Reading edits to a minibinder against a putative antidote protein

The target is a putative addiction module antidote protein from Betaproteobacteria: MNATTLREWDSAEYLKTDEDMVLYLEACMEEAGDDAAFIAKALGNIARAKGMTQLAKETGLGRESLYKALSGEGNPSFATILKVTRALGIKLHPQAATP

The starting design is a minibinder of 74 residues: SPILNPEERKRYKQRAISRIIVLADRLQIPVEEVEKLIEKILNGNLGTRDEIEAQAEKSLETLQEIYEEMERNQ

Here is the predicted structure of the unmutated complex.
């Protein structure tokens, strides 16, 4: 049995601590921070690492709605993103962009 | 570039690993190949920020090469 063939890639498996999650999000933003779908999917990976059931409770969103919003194929509102980041314990800080 | 203390080294290594897993996910690189690259970061004798970042860049190039080989074999 080829373990590579049977095992799907899941970025959430590498996210164990809050610091891991922040560093991962920073890497995603550095990679394609202007790509809303990509960043939403990154938050989805963090959410699965921390627990989708608890995130749904804290945001007041249904699990299916949350899954779709953070799948990278939805179009979540900015309000939804703010609720999610707050519930994940991620504090957003503005910083001047560099060219 | 100054030698990093153990906590700084761990932090920069984890940041490098995050860059690798982000690109690997986008390119759908086989887990086995990604784990090899992560191990190079974790086990490498990388004492400075510049050394860790250089290894990260090399690993990202390797991911791209693997992706191109995968496309060629379709």
């Amino acid at each position: 049995m080829n373990a590579t063939t049977l095992r799907e890639w899941d970025s959430a498996e590498y996210l164990k601590t809050d610091e891991d999650m922040v560093l991962y999000l920073e890497a995603c933003m550095e990679e394609a921070g202007d790509d809303a779908a990509f960043i939403a999917k990154a938050l989805g990976n963090i959410a699965r690492a921390k627990g989708m059931t608890q995130l749904a409770k804290e945001t007041g969103l249904g699990r299916e709605s949350l899954y779709k919003a953070l799948s990278g194929e939805g179009n979540p509102s900015f309000a939804t993103i703010l609720k999610v980041t707050r519930a994940l314990g991620i504090k957003l800080h503005p910083q001047a962009a560099t060219p | 570039s100054p030698i990093l203390n153990p906590e700084e080294r761990k932090r920069y290594k984890q940041r490098a690993i995050s860059r690798i897993i982000v690109l690997a996910d986008r390119l759908q690189i086989p887990v086995e190949e990604v784990e090899k690259l992560i191990e190079k970061i974790l086990n490498g004798n990388l004492g400075t920020r510049d050394e860790i970042e250089a290894q990260a860049e090399k690993s990202l190039e390797t991911l791209q090469e693997i992706y191109e080989e995968m496309e060629r074999n379709q």

The site runs from a target loop carrying Arg7 and Trp9 onto helices where Tyr14, Leu23, Tyr24 and Phe38 lie among acidic side chains. The binder meets it with its first and second helices. Every structure and binding outcome here comes from a computer prediction, not a measurement. Each variant is built on and compared with the parent, the best design so far.

What happens when binder Glu32, in the second helix, goes to Met? The edit is computed to be neutral, and the parent stays. Glu32 only grazes target Thr4, and Met finds no lasting contact, so the position seems to contribute little.

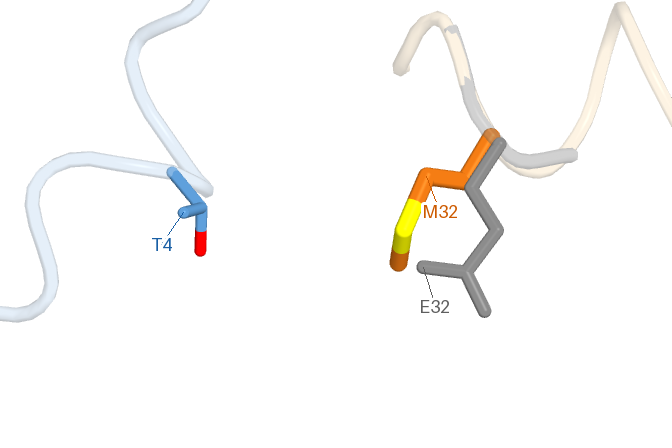
Glu32 to Met near target Thr4, with the old side chain gray, the new one orange and the target blue. Here and below, any dashes link polar atoms that lie close in one sampled model; only those that persist from model to model count as bonds in the text.

How does Arg11 to Tyr fare in the binder's first helix? It is computed to be strongly favorable, and this variant becomes the parent. Arg hardly reaches target Glu19 and Leu23, whereas Tyr rests against both, and binder Ser18 now meets Leu23 too. The ring probably covers that leucine better than a flexible, charged chain does.

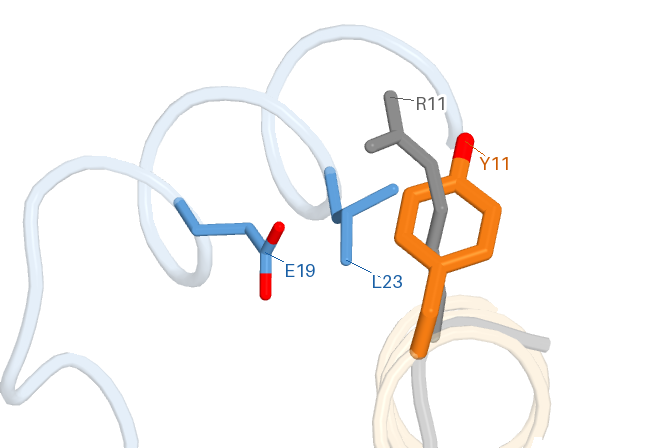
Arg11 to Tyr beside target Glu19 and Leu23.

What about Ile21 to Ala with Val31 to Pro, one edit in each helix? The pair is computed to be strongly unfavorable. Ala21 keeps target Trp9 but gives up Tyr14 and Tyr24, and binder Asp25 loses its hydrogen bond to target Ser11. Pro31 retains target Arg7 and Trp9 and adds Glu8. Lost packing at position 21 is a plausible cause, though the edits are not separated.

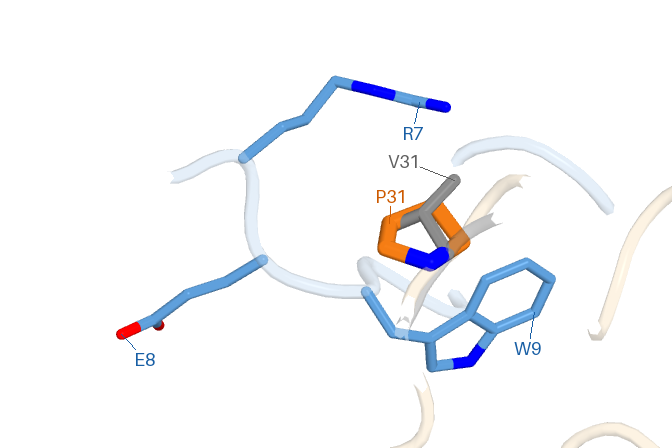
Val31 to Pro with target Arg7, Glu8 and Trp9.

What does Ile21 to Leu do alone? This edit is computed to be strongly unfavorable. Leu still touches target Trp9 and Tyr14 but misses Tyr24, and the bond from binder Asp25 to target Ser11 again disappears. Since Leu and Ile are the same size, shape appears to matter here as well as hydrophobicity.

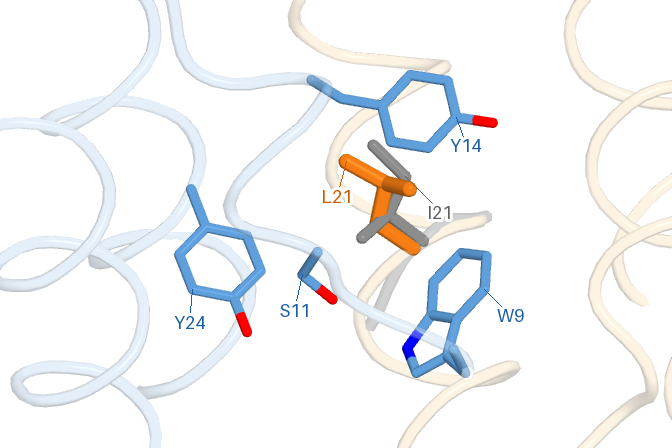
Ile21 to Leu among target Trp9, Ser11, Tyr14 and Tyr24.

How does the first helix take Gln14 to Tyr and Val22 to Tyr? Together they are computed to be highly unfavorable. Binder Tyr14 keeps target Asp20 and Leu23, adds Leu15 and Tyr24, and hydrogen bonds to the backbone of the target's own Tyr14. Binder residue 22 leaves target Tyr24, Ala27, Cys28 and Glu31 for Ala32 and Asp35, keeping only Phe38. The whole binder sits differently, perhaps because the added bulk cannot fit the original arrangement.

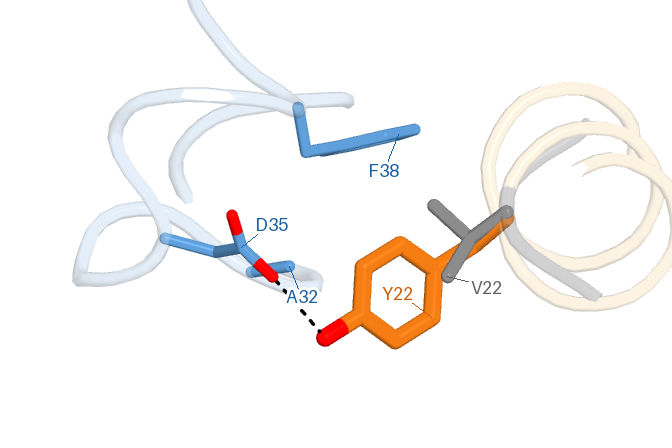
Val22 to Tyr near target Ala32, Asp35 and Phe38, with the old binder laid onto the new pose.

What follows from Tyr11 to Lys with Val22 to Leu? The variant is computed to be strongly unfavorable. In the parent, Tyr11 covers target Glu19 and Leu23, and Val22 nestles by target Tyr24 and Phe38. The edited binder cannot be placed reliably, so there are no new contacts to show which edit is responsible.

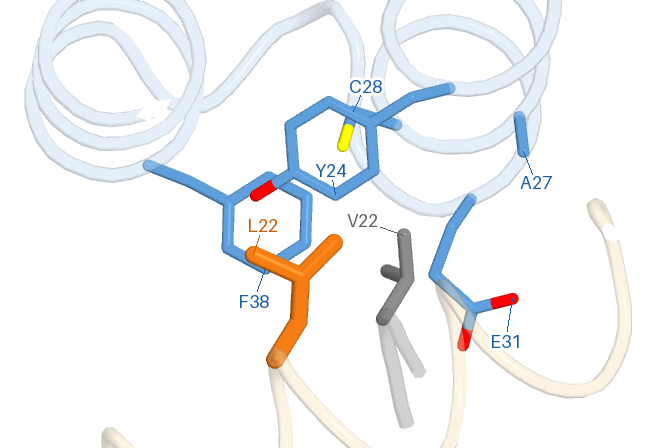
Val22 to Leu with target Tyr24, Ala27, Cys28, Glu31 and Phe38.

And Val31 to Leu with Glu32 to His, at the start of the second helix? This combination is computed to be unfavorable. Leu31 keeps target Trp9 but trades Arg7 for Thr4, while binder residue 32 merely brushes target Thr4 in place of Thr5. Losing the packing against Arg7 may account for the cost.

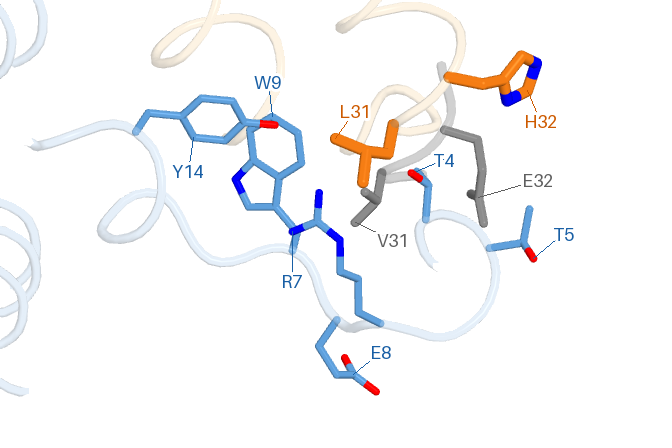
Val31 to Leu and Glu32 to His near target Thr4, Thr5, Arg7 and Trp9.

What is the effect of Glu35 to Thr, a turn further along? It is computed to be unfavorable. Glu forms a salt bridge with target Arg7, while the shorter, uncharged Thr only skims target Tyr14. The charge pair therefore seems useful.

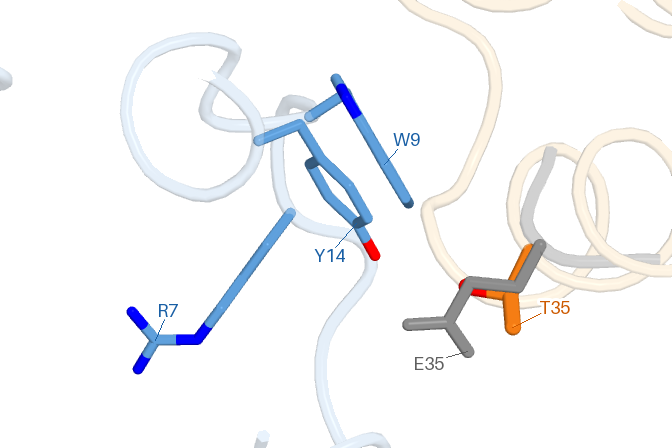
Glu35 to Thr with target Arg7, Trp9 and Tyr14.

How does Arg19 to Glu fare in the first helix? The charge reversal is computed to be unfavorable. Both side chains scarcely touch target Ala27, so their own contacts do not explain it, although binder Ser18 loses its packing on target Leu23. An extra negative charge may suit this acidic stretch of the target poorly.

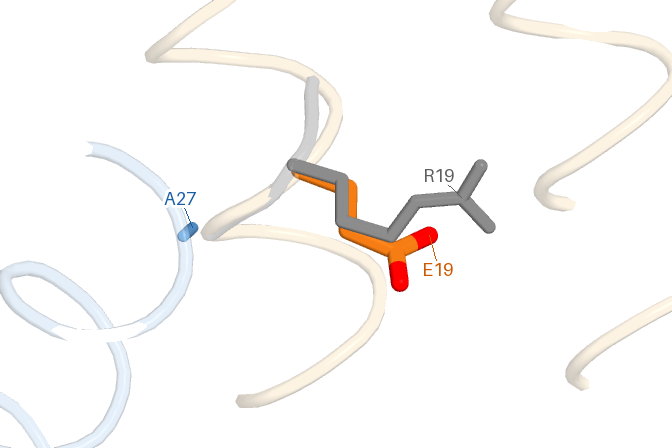
Arg19 to Glu beside target Ala27.

What comes of Ser18 to Gly with Val31 to Ala? The two are computed to be strongly unfavorable. Gly18 loses target Leu23 and only grazes Ala27. Ala31 keeps target Arg7 and Trp9 and adds a hydrogen bond between its backbone and that of Arg7. Other bonds appear too, but binder Gln14 leaves target Asp20 and Leu23. Glycine may thin the packing or loosen the helix, though neither edit is tested alone.

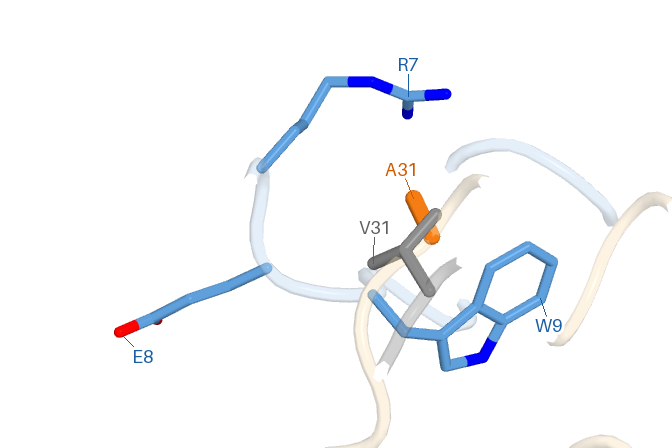
Val31 to Ala against target Arg7, Glu8 and Trp9.

What if Val31 to Ala is paired with Ile21 to Met? This pairing is computed to be favorable, and both edits enter the parent. Met21 holds target Trp9, Tyr14 and Tyr24, as Ile does, and also reaches Ser11 and Leu15. Ala31 again makes its backbone bond to target Arg7, binder Ala24 settles on target Trp9, and binder Asp25 bonds to target Tyr24. Flexible Met may fill the aromatic pocket while small Ala lets the loop approach, but the credit cannot be divided.

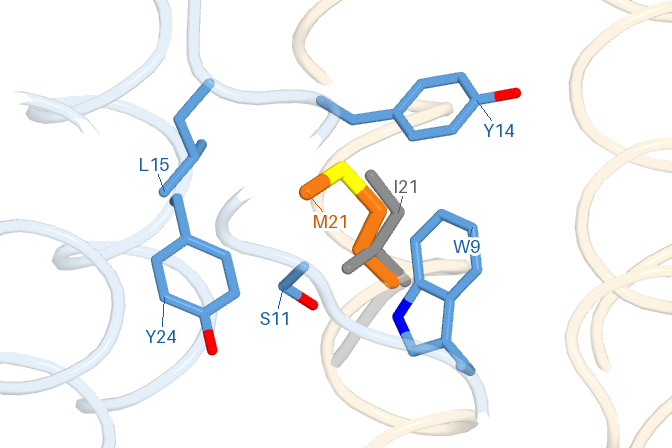
Ile21 to Met among target Trp9, Ser11, Tyr14, Leu15 and Tyr24.

How do Arg15 to Trp and Ile38 to Met do, one in each helix? They are computed to be favorable, and both are carried forward. Met38 spans target Trp9 and Tyr14, where Ile meets only Trp9. Trp15 actually touches target Leu23 less than Arg does, and binder Arg19 gains a salt bridge to target Glu30. Wider coverage of the aromatic rings is one possible reason, but neither edit is isolated.

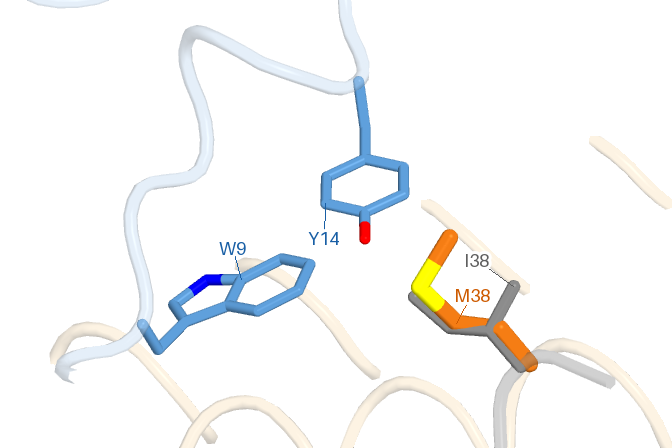
Ile38 to Met with target Trp9 and Tyr14.

What about Asp25 to Leu with Val34 to Ile? The result is computed to be strongly unfavorable. Asp25 hydrogen bonds to target Trp9, Ser11 and Tyr24; Leu cannot, and lies against target Phe38, Lys41 and Ala42 instead. Binder Val22 also loses target Tyr24 and Phe38. Ile34 keeps Val's contact with target Trp9, making the lost polar network the likelier cause.

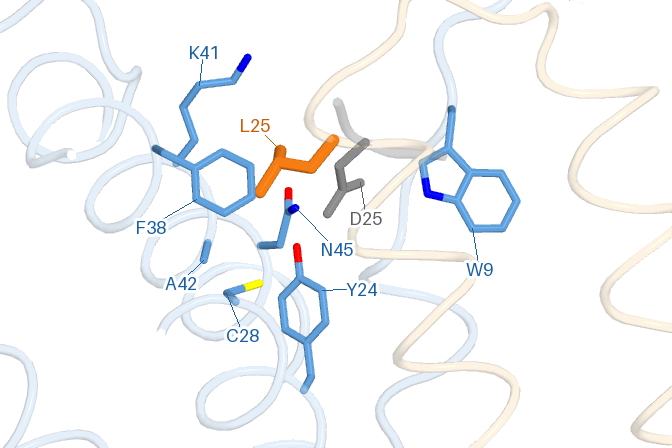
Asp25 to Leu with target Trp9, Tyr24, Phe38, Lys41 and Ala42.

What does Met21 to Gly do? It is computed to be highly unfavorable. All of Met's packing vanishes, leaving a backbone hydrogen bond to target Trp9. Binder Asp25 exchanges its hydrogen bonds for a salt bridge with target Lys41, suggesting that side chain 21 both fills the pocket and helps position Asp25.

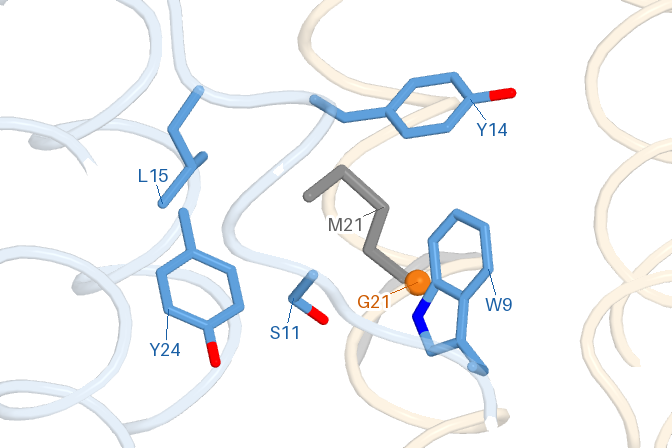
Met21 to Gly among target Trp9, Ser11, Tyr14, Leu15 and Tyr24.

How does Ser18 to Tyr turn out in the first helix? This edit is computed to be strongly unfavorable. Ser touches target Leu23, while Tyr also reaches Tyr24 and hydrogen bonds to Asp20. However, binder Tyr11, Gln14 and Arg19 lose target Leu23, Asp20 and Glu30, respectively. The ring seems to gain its contacts at its neighbors' expense.

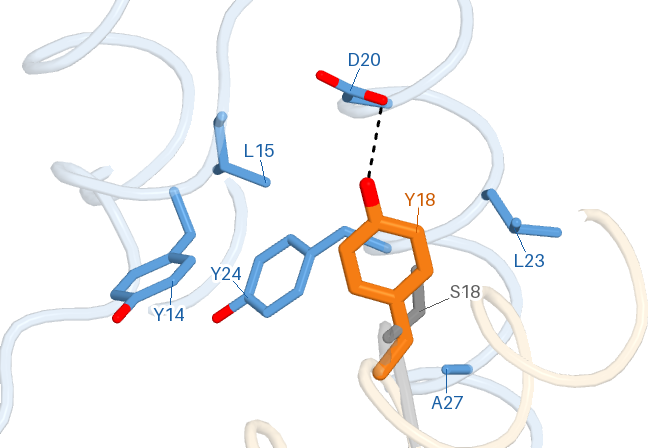
Ser18 to Tyr near target Asp20, Leu23 and Tyr24.

What happens with Val22 to Glu and Glu32 to Pro? The variant is computed to be roughly neutral, so the parent stays. Glu22 keeps target Ala27, Cys28, Glu31 and Phe38 but loses Tyr24, and binder residue 32 still just grazes target Arg7. Binder Arg19 and Arg26 lose their salt bridges, perhaps offset by binder Trp15 settling on target Glu26 and Ala27 and binder Ser18 bonding to the backbone of target Tyr24.

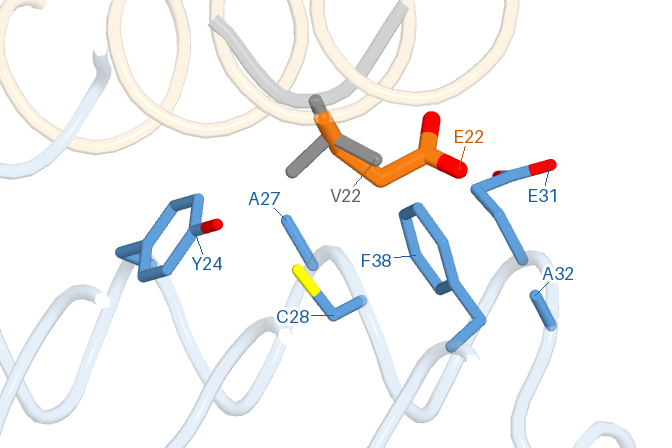
Val22 to Glu with target Tyr24, Ala27, Cys28, Glu31 and Phe38.

What is the effect of Arg26 to Ile with Ala31 to Asp? These edits are computed to be strongly unfavorable. Ile26 still lies against target Glu31 and Phe38, without the salt bridge. Asp31 keeps target Trp9 but loses both the packing and the backbone bond with Arg7, which also parts from binder Glu35. Since the previous variant tolerates losing the Arg26 bridge, the disturbed loop contacts may matter more.

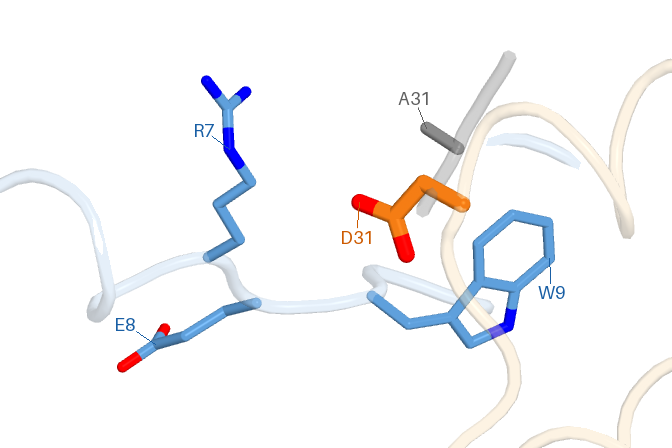
Ala31 to Asp beside target Arg7, Glu8 and Trp9.

The best design carries Arg11 to Tyr, Arg15 to Trp, Ile21 to Met, Val31 to Ala and Ile38 to Met. It is computed to be far more favorable than the start, with a confidently predicted interface.

Its sequence is: SPILNPEERKYYKQWAISRIMVLADRLQIPAEEVEKLMEKILNGNLGTRDEIEAQAEKSLETLQEIYEEMERNQ

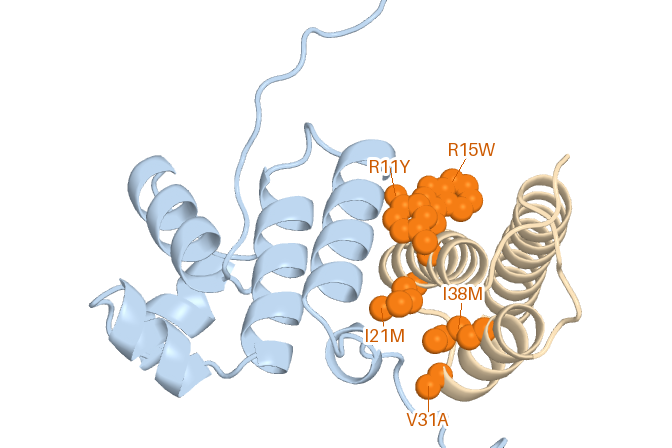
The final complex, with the target pale blue, the binder pale orange and side chains that differ from the start as orange spheres.

The predictions favor a binder that covers target Trp9, Tyr14 and Tyr24. Binder position 21 needs a hydrophobic side chain that reaches all of them, as Met and Ile do, with Asp25 supplying hydrogen bonds alongside and Val34 and Met38 adding cover. At one end of the site, they favor aromatic Tyr11 and small Ser18 against target Leu23. At the other, the best design holds target Arg7 through the backbone of Ala31 and the charge of Glu35, while position 32 appears tolerant.

They argue against Gly, Ala or Leu at binder position 21, Tyr at 18, Glu at 19 and Thr at 35. With less certainty, because the edits come in pairs, they also disfavor Gly at 18, larger hydrophobic residues at 22, Leu at 25, and Leu or Asp at 31. Extra contacts at one position are no guarantee of better predicted binding when the neighbors lose theirs.